The target is P2X purinoreceptor 7 intracellular domain-containing protein.

Target sequence: MSGYNDFMFYESDYEDGESDYEGTCDWCKCDHCSYIGEYNLCCQDIPKIFRKTQEYGVPCITLHPGFEPVVLNDFVLETAYCGYHPYKNWENYYPQYRYTAYRQLVRWCWGYLGKNNRVQLPSCAISKIRRTFN

Starting minibinder: QAQREARLSAEWARYYVQLLRAEYELDQLEEEEEENGNGSEARRARIAEVRREIEELEEILGSKDFTPEELLRLFAEVNALLEAQ

A model of the two together, with the target as the first chain:
Amino acid sequence: MSGYNDFMFYESDYEDGESDYEGTCDWCKCDHCSYIGEYNLCCQDIPKIFRKTQEYGVPCITLHPGFEPVVLNDFVLETAYCGYHPYKNWENYYPQYRYTAYRQLVRWCWGYLGKNNRVQLPSCAISKIRRTFN
Amino acid sequence: QAQREARLSAEWARYYVQLLRAEYELDQLEEEEEENGNGSEARRARIAEVRREIEELEEILGSKDFTPEELLRLFAEVNALLEAQ
């Protein structure tokens, strides 16, 4: 029974829509955006994320040196999942990798938001996560 | 400097584990609050306390820019702490 952790499934919102090819989009400023259904958001248009990319002088959050170890690293994601869910076992399948990655990205950029606060994530990051854990 | 880096890594890992546990507790407390409606004043006081602790821990953890190597080392320490429990 997973009643206590049902609220953690808000990460499934980031699984809506199919990814297109990564490429040029007319609304893209970072050169790494993709069309994902109706979810067309560039990382440079998100203030919390833009601050991080500006700090390091990179055009895209997926090029930030912290992105890969925080969001895409298998060991880091497994460790974070075990911390998030101290009474559940890591099952080593891709939805758990992707959902944990989304949560890691949100925490990295916004901190803890709670179950009633949602943010939109940039298409470049969602696409990268989906391609890494498919 | 090696001494400082080792101390910082262990210190940051303890903060990170504390944050993970606080967030877990808060999620459980808030779910219980929704289920019970009227709530307990003790539970609401605990919720407020844990939210303050999370804010403090996030301020501490957000004060450092970790290089990729430092992040991997941090998570190795975090994993060791979680497995010791």
């Amino acid at each position: 029974m997973s009643g206590y952790n049902d609220f953690m499934f808000y990460e499934s919102d980031y699984e809506d829509g199919e990814s297109d090819y990564e490429g040029t989009c007319d609304w893209c400023k970072c050169d790494h955006c993709s069309y994902i259904g109706e979810y067309n958001l560039c990382c440079q248009d998100i203030p919390k994320i833009f601050r991080k990319t500006q700090e390091y002088g990179v055009p895209c959050i997926t090029l930030h040196p912290g992105f890969e170890p925080v969001v895409l690293n298998d060991f880091v994601l497994e460790t974070a999942y075990c911390g998030y869910h101290p009474y559940k076992n890591w099952e080593n399948y891709y939805p758990q990798y992707r959902y944990t990655a989304y949560r890691q990205l949100v925490r990295w950029c916004w901190g803890y938001l709670g179950k009633n606060n949602r943010v939109q994530l940039p298409s470049c990051a969602i696409s990268k996560i989906r391609r890494t854990f498919n | 400097q090696a001494q400082r880096e080792a101390r910082l890594s262990a210190e940051w890992a303890r903060y990170y584990v504390q944050l993970l546990r606080a967030e877990y507790e808060l999620d459980q407390l808030e779910e219980e609050e929704e289920e019970n409606g009227n709530g307990s004043e003790a539970r609401r006081a605990r919720i407020a306390e844990v939210r303050r602790e999370i804010e403090e821990l996030e301020e501490i953890l957000g004060s450092k820019d970790f290089t990729p190597e430092e992040l991997l080392r941090l998570f190795a320490e975090v994993n060791a702490l979680l497995e010791a429990q």

Every structure and every effect on binding here is a computational prediction, not a measurement.

Trial 1 applies p.Arg21Leu/p.Leu82Val to the starting design, our first incumbent. Binder Arg21, in helix 1, has no steady partner, while Leu82, in helix 3, rests on target Gly83. The predicted outcome for engagement of the target is a loss. The variant cannot be placed reliably, perhaps because the shorter valine covers Gly83 poorly.

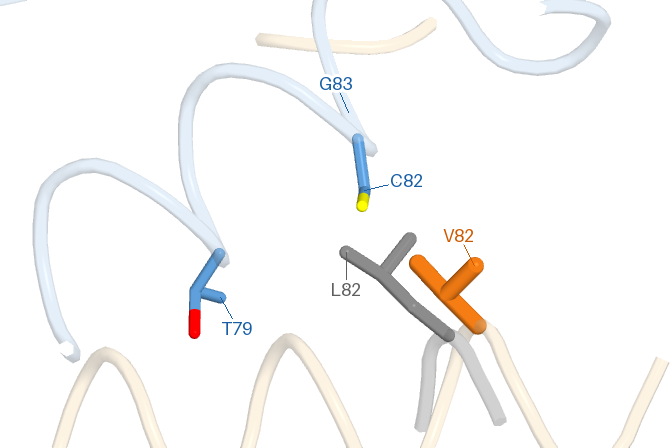
Binder p.Leu82Val, old side chain gray and new orange, with target Thr79, Cys82 and Gly83 in blue. Each close-up shows one of several predicted models, with close polar atoms joined by dashes; some don't hold up in repeat predictions, and the text doesn't count them.

Trial 2 is p.Leu19Asn/p.Glu31Phe/p.Ala76Ser. Binder Leu19 grazes target Arg107, Glu31 lies against target Tyr4, and Ala76 brushes target Phe75. The variant is annotated as affinity-lowering in the prediction, with no dependable binding geometry. Making peripheral nonpolar residues polar may be costly, though the phenylalanine could equally be responsible.

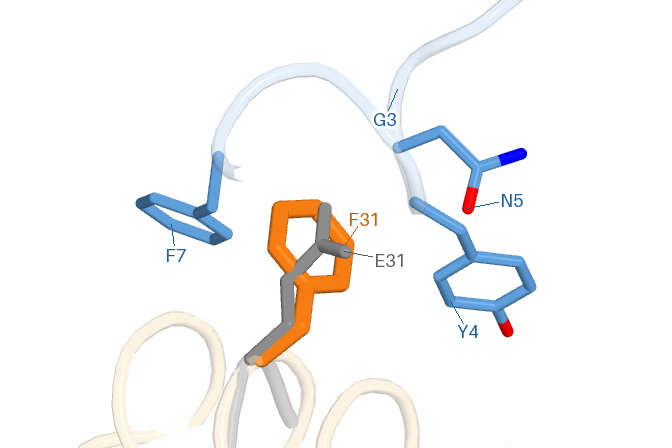
Binder p.Glu31Phe beside target Tyr4, Asn5 and Phe7.

Trial 3 is p.Glu23Ile/p.Glu34Leu/p.Ala76Gly. On binder helix 1, Glu23 forms a salt bridge with target Arg107 and touches target Tyr112, while Glu34 pairs with target Lys115. Ala76 skims target Phe75. The replacements are predicted to make the design bind far worse, and no convincing complex emerges. Hydrocarbon side chains cannot pair with positive charges, a likely cause, and glycine may also loosen helix 3.

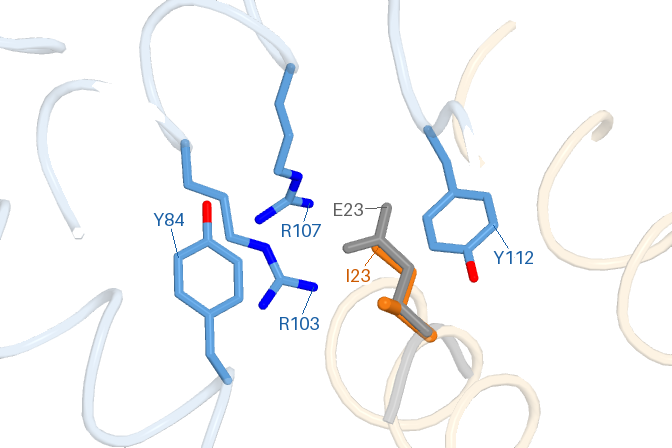
Binder p.Glu23Ile among target Tyr84, Arg103, Arg107 and Tyr112.

Trial 4, p.Glu23Gln/p.Glu32Met/p.Ile54Phe, changes the partner of target Arg107, a glutamate without steady contacts, and a helix 2 residue lying on target Tyr112. The computed outcome is a large loss, with the binder's placement uncertain. Glutamine keeps glutamate's shape without its charge, suggesting that the charge matters, although phenylalanine might also crowd Tyr112.

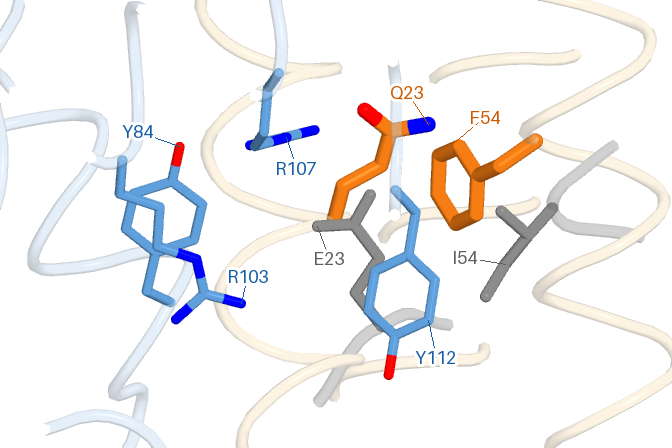
Binder p.Glu23Gln/p.Ile54Phe with target Arg103, Arg107 and Tyr112.

Trial 5 is p.Glu30Leu/p.Asn79Ile. Binder Glu30 lightly touches target Tyr112 and Lys115, and binder Asn79 sits against target Phe75 and Thr79. The prediction marks the variant as strongly affinity-lowering and yields no trustworthy contacts. Both new side chains lack hydrogen-bonding groups, which either site may need.

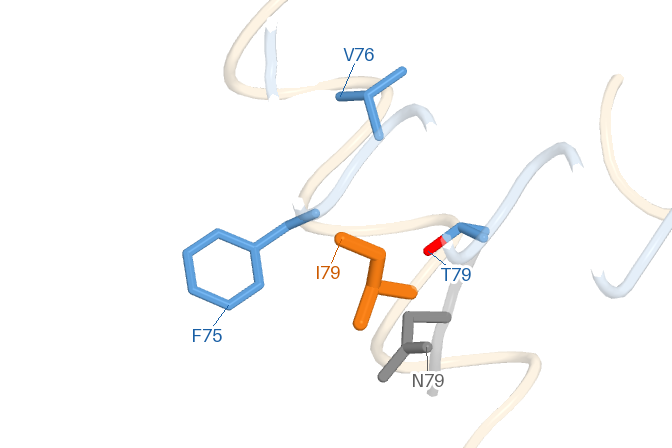
Binder p.Asn79Ile near target Phe75, Val76 and Thr79.

Trial 6 is p.Tyr24Ile/p.Glu31Phe/p.Leu71Val. Binder Tyr24 leans on target Pro86 and Tyr87, Glu31 on target Tyr4, and Leu71 on target Pro69. The design is expected to bind worse, and its orientation is unresolved. Smaller, beta-branched residues at 24 and 71 may cover the prolines poorly, but p.Glu31Phe, shared with trial 2, is also suspect.

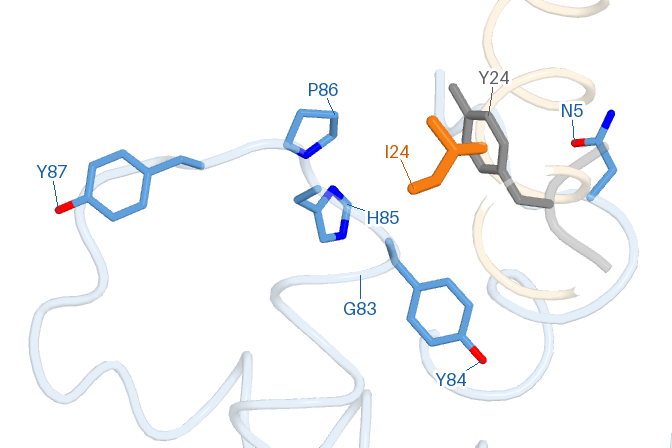
Binder p.Tyr24Ile beside target Tyr84, Pro86 and Tyr87.

Trial 7 is p.Arg21Phe/p.Glu23Gln/p.Val78Arg. Binder Arg21 has no regular partner, Glu23 bridges to target Arg107, and Val78 meets target Thr79. The modelled outcome is a large loss, without a reliable complex. Neutralizing position 23 is again a plausible cause, as is putting a long, charged arginine into valine's small contact.

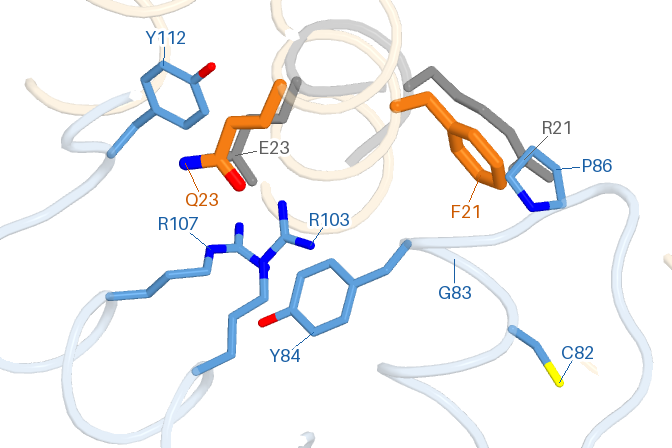
Binder p.Arg21Phe/p.Glu23Gln with target Gly83, Tyr84, Arg103 and Arg107.

Trial 8 is p.Leu19Phe/p.Glu58Asp. Binder Leu19 only grazes target Arg107, while Glu58, in helix 2, touches target Gly111 and hydrogen-bonds to the backbone of target Tyr112. The variant is computed to be affinity-enhancing and becomes the incumbent. Phe19 lies against target Arg107 and Tyr112, and Asp58 keeps only the Gly111 contact. Binder Glu23 gains a salt bridge to target Arg103 and contact with target Tyr84, to which binder Asp27 now hydrogen-bonds. The broader ring may seat helix 1 more snugly, though neither replacement is tested alone.

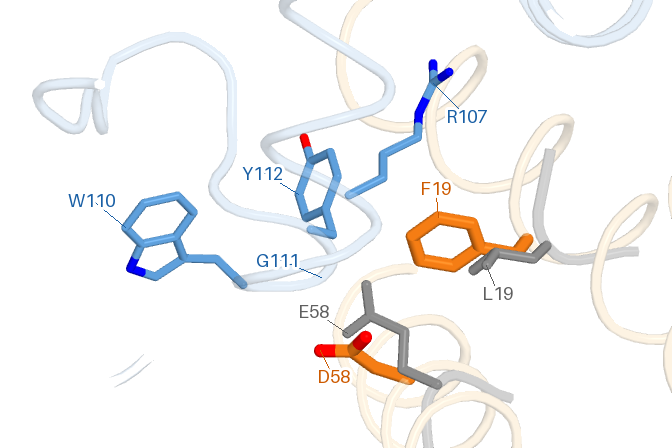
Binder p.Leu19Phe/p.Glu58Asp around target Arg107, Gly111 and Tyr112.

Trial 9, p.Leu26Gln/p.Asp58Lys, alters residues resting on target Tyr112 and Gly111, respectively. It is predicted to make the design bind far worse, with no clear docking arrangement. Lysine reverses a charge near a basic stretch of the target, which may be unfavorable, and glutamine may cover the tyrosine less well.

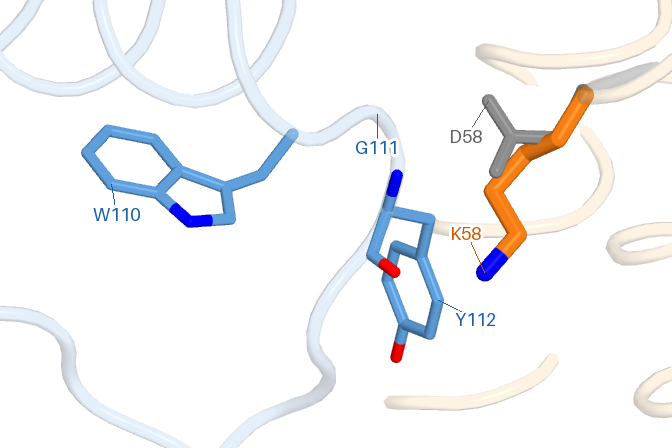
Binder p.Asp58Lys near target Trp110, Gly111 and Tyr112.

Trial 10 is p.Asp27Ser/p.Phe75Leu. Binder Asp27 hydrogen-bonds to target Tyr84 and Tyr112, and binder Phe75 covers target Val76 and Thr79. The predicted outcome for engagement is a large loss, leaving the new contacts unknown. Both side chains shrink, so lost hydrogen bonds and reduced nonpolar coverage are both candidate causes.

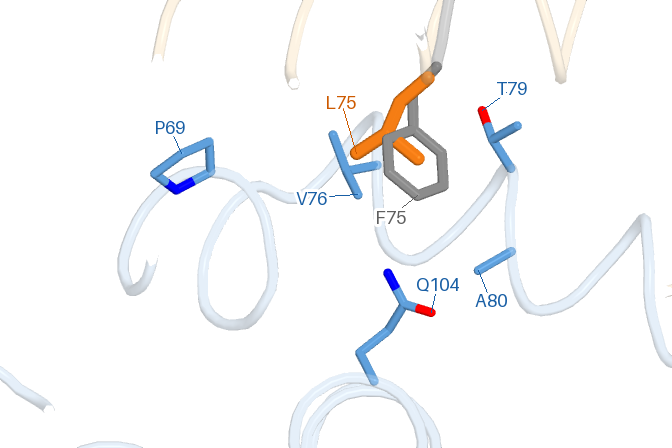
Binder p.Phe75Leu facing target Val76, Thr79 and Ala80.

Trial 11 is p.Gly62Arg/p.Phe75Trp. Binder Gly62, in helix 2, makes no lasting contact, and binder Phe75 sits on target Val76 and Thr79. The prediction annotates the variant as strongly affinity-enhancing, and it becomes the incumbent. Trp75 keeps those partners and reaches target Ala80 and Gln104. Binder Asn79 gains a hydrogen bond to target Thr79, while binder Tyr16 loses one to target Gln104. The larger indole probably fills this surface better. Arg62 lies near the like charge of target Lys48, but it could still contribute by steadying its helix.

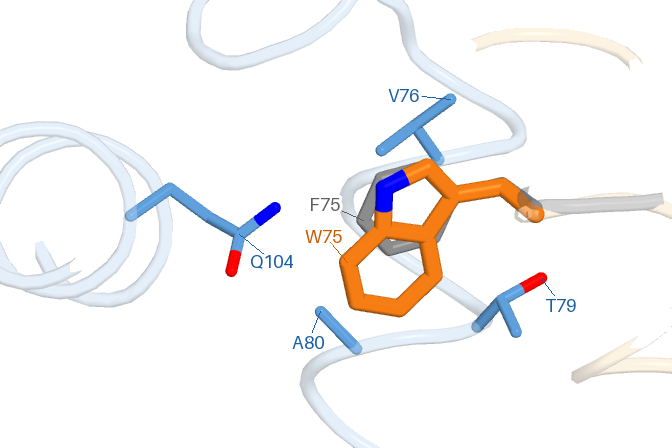
Binder p.Phe75Trp with target Val76, Thr79, Ala80 and Gln104.

Trial 12 is p.Glu23Tyr/p.Leu72Tyr. Binder Glu23 now pairs with target Arg103 and Arg107, and binder Leu72 touches target Pro69. The design is modelled as binding far worse and finds no dependable position. Tyrosine cannot supply those salt bridges, and the added bulk may fit poorly at either site.

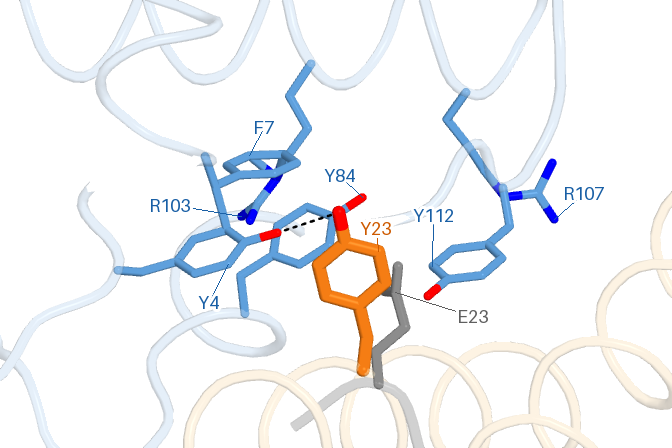
Binder p.Glu23Tyr among target Tyr84, Arg103, Arg107 and Tyr112.

Trial 13, p.Leu26Thr/p.Ala76Met, changes residues that in this incumbent only brush target Tyr112 and Phe75, respectively. The computed outcome is essentially no change, so the incumbent stays. Thr26 still skims the tyrosine, Met76 settles against target Phe75, and helix 1 gains contacts with target Tyr84, while binder Asp58 loses its packing against target Tyr112. Both replaced positions seem peripheral, and added contact need not improve a design.

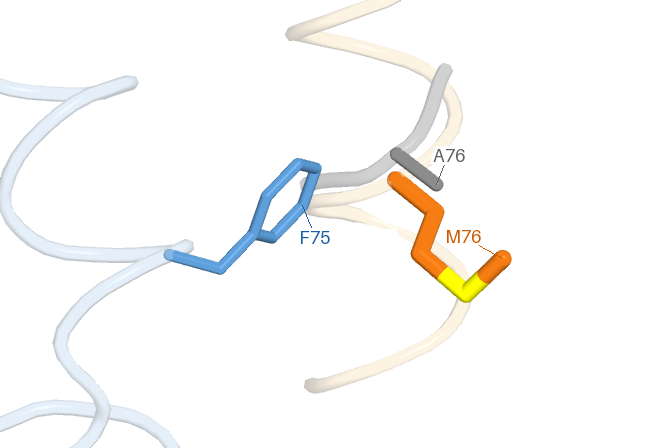
Binder p.Ala76Met beside target Phe75.

Trial 14 is p.Glu23Lys/p.Tyr24Phe. Binder Glu23 bridges target Arg103 and Arg107, and binder Tyr24 lies on target Pro86 and Tyr87. The variant is predicted to be strongly affinity-lowering, with no credible bound arrangement. Lysine is probably repelled by the arginines, although loss of the tyrosine hydroxyl may contribute.

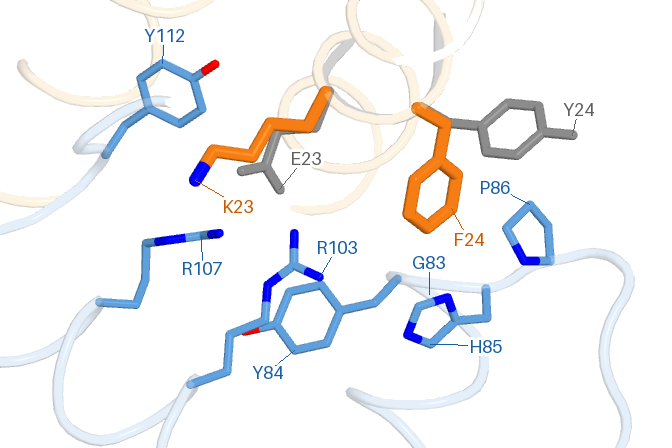
Binder p.Glu23Lys/p.Tyr24Phe with target Tyr84, Pro86, Arg103 and Arg107.

Trial 15 is p.Arg62Gly/p.Leu71Phe/p.Leu72Lys. Binder Arg62 is near target Lys48, both leucines touch target Pro69, and Leu71 also meets target Val70. The replacements are expected to make binding far worse, and the complex is poorly defined. A rigid ring and a charge may disrupt this small nonpolar patch, while glycine may weaken helix 2.

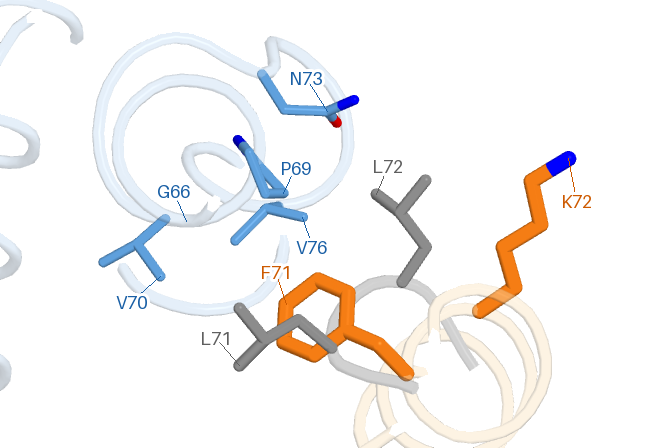
Binder p.Leu71Phe/p.Leu72Lys near target Pro69, Val70 and Asn73.

Trial 16 is p.Asp27Arg/p.Asn79Trp. In this incumbent, Asp27 sits near the like charge of target Asp6, and Asn79 touches target Phe75 and hydrogen-bonds to target Thr79. Predicted engagement is about unchanged, and the incumbent is kept. Arg27 forms a salt bridge with target Asp6 and a hydrogen bond to the backbone of target Tyr84, but approaches the positive target Arg103. Trp79 retains the packing without the hydrogen bond. Gains and costs plausibly cancel.

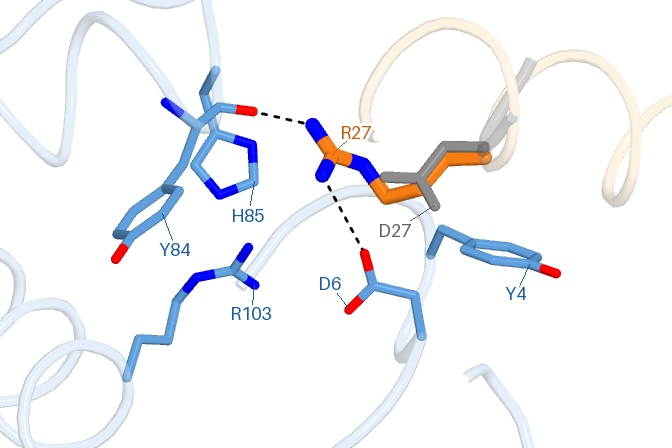
Binder p.Asp27Arg among target Tyr4, Asp6, Tyr84 and Arg103.

Trial 17 is p.Ile54Leu/p.Asp58Glu/p.Leu71Ile. Binder Ile54 rests on target Tyr112, Asp58 touches target Gly111 and Tyr112 and bonds to the latter's backbone, and Leu71 covers target Pro69 and Val70. The variant is computed to be affinity-enhancing and becomes the incumbent. Leu54 and Ile71 keep the same partners, and Glu58 retains only the backbone hydrogen bond. Binder Leu20 now reaches target Arg107, and binder Arg21 bonds to the backbone of target Gly83, while binder Asn79 loses its hydrogen bond. The helices may settle differently, but the contacts do not clearly explain the gain.

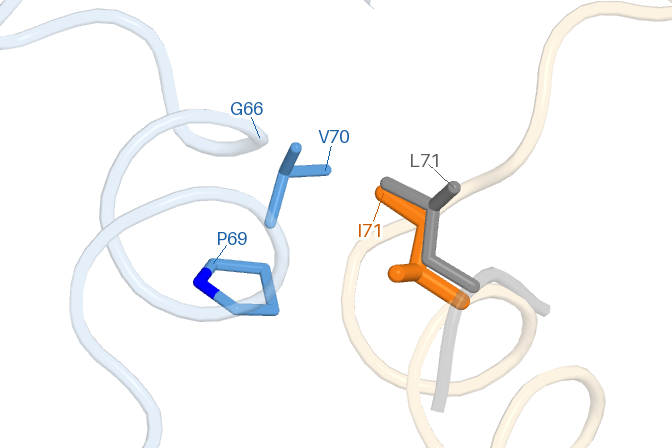
Binder p.Leu71Ile beside target Gly66, Pro69 and Val70.

The best design overall carries p.Leu19Phe/p.Ile54Leu/p.Gly62Arg/p.Leu71Ile/p.Phe75Trp, with position 58 back at glutamate. Its interface is confidently modelled, and it is predicted to bind far better than the start.

Final sequence: QAQREARLSAEWARYYVQFLRAEYELDQLEEEEEENGNGSEARRARIAEVRRELEELEEILRSKDFTPEEILRLWAEVNALLEAQ

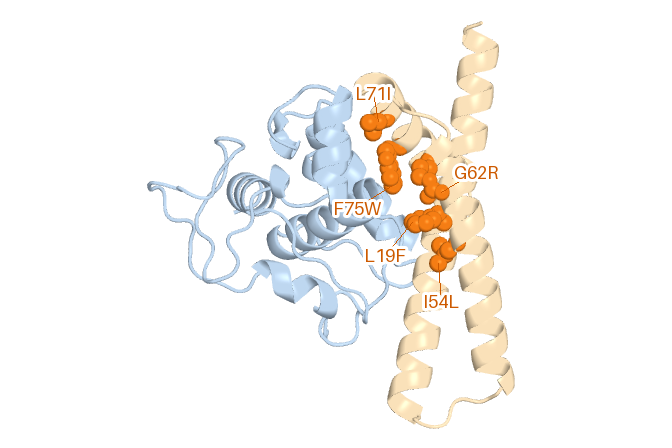
The whole final complex, target pale blue and binder pale orange, with side chains that differ from the start as orange spheres.

The predictions favor an acidic face on binder helix 1, centered on Glu23 against target Arg103 and Arg107. Every variant replacing Glu23 fares far worse, although each carries other replacements too. Binder Glu31 and Glu34 pair with target Lys115, while position 27 appears more adaptable. Around target Tyr112, the favored binder offers an aromatic ring at 19, an aliphatic side chain at 54 and an acid of either length at 58. It keeps Tyr24 against target Pro86 and Tyr87.

On helix 3, the predictions favor mostly nonpolar packing: tryptophan at 75 across target Val76, Thr79 and Ala80, aliphatic residues at 71 and 72 on target Pro69, valine at 78 on target Thr79, and leucine at 82 on target Gly83. With the caution that all replacements come in groups, they argue against removing the negative charge at 23, reversing it at 58, shrinking 75, putting charges or rings on the Pro69 patch, and introducing glycine into the helices.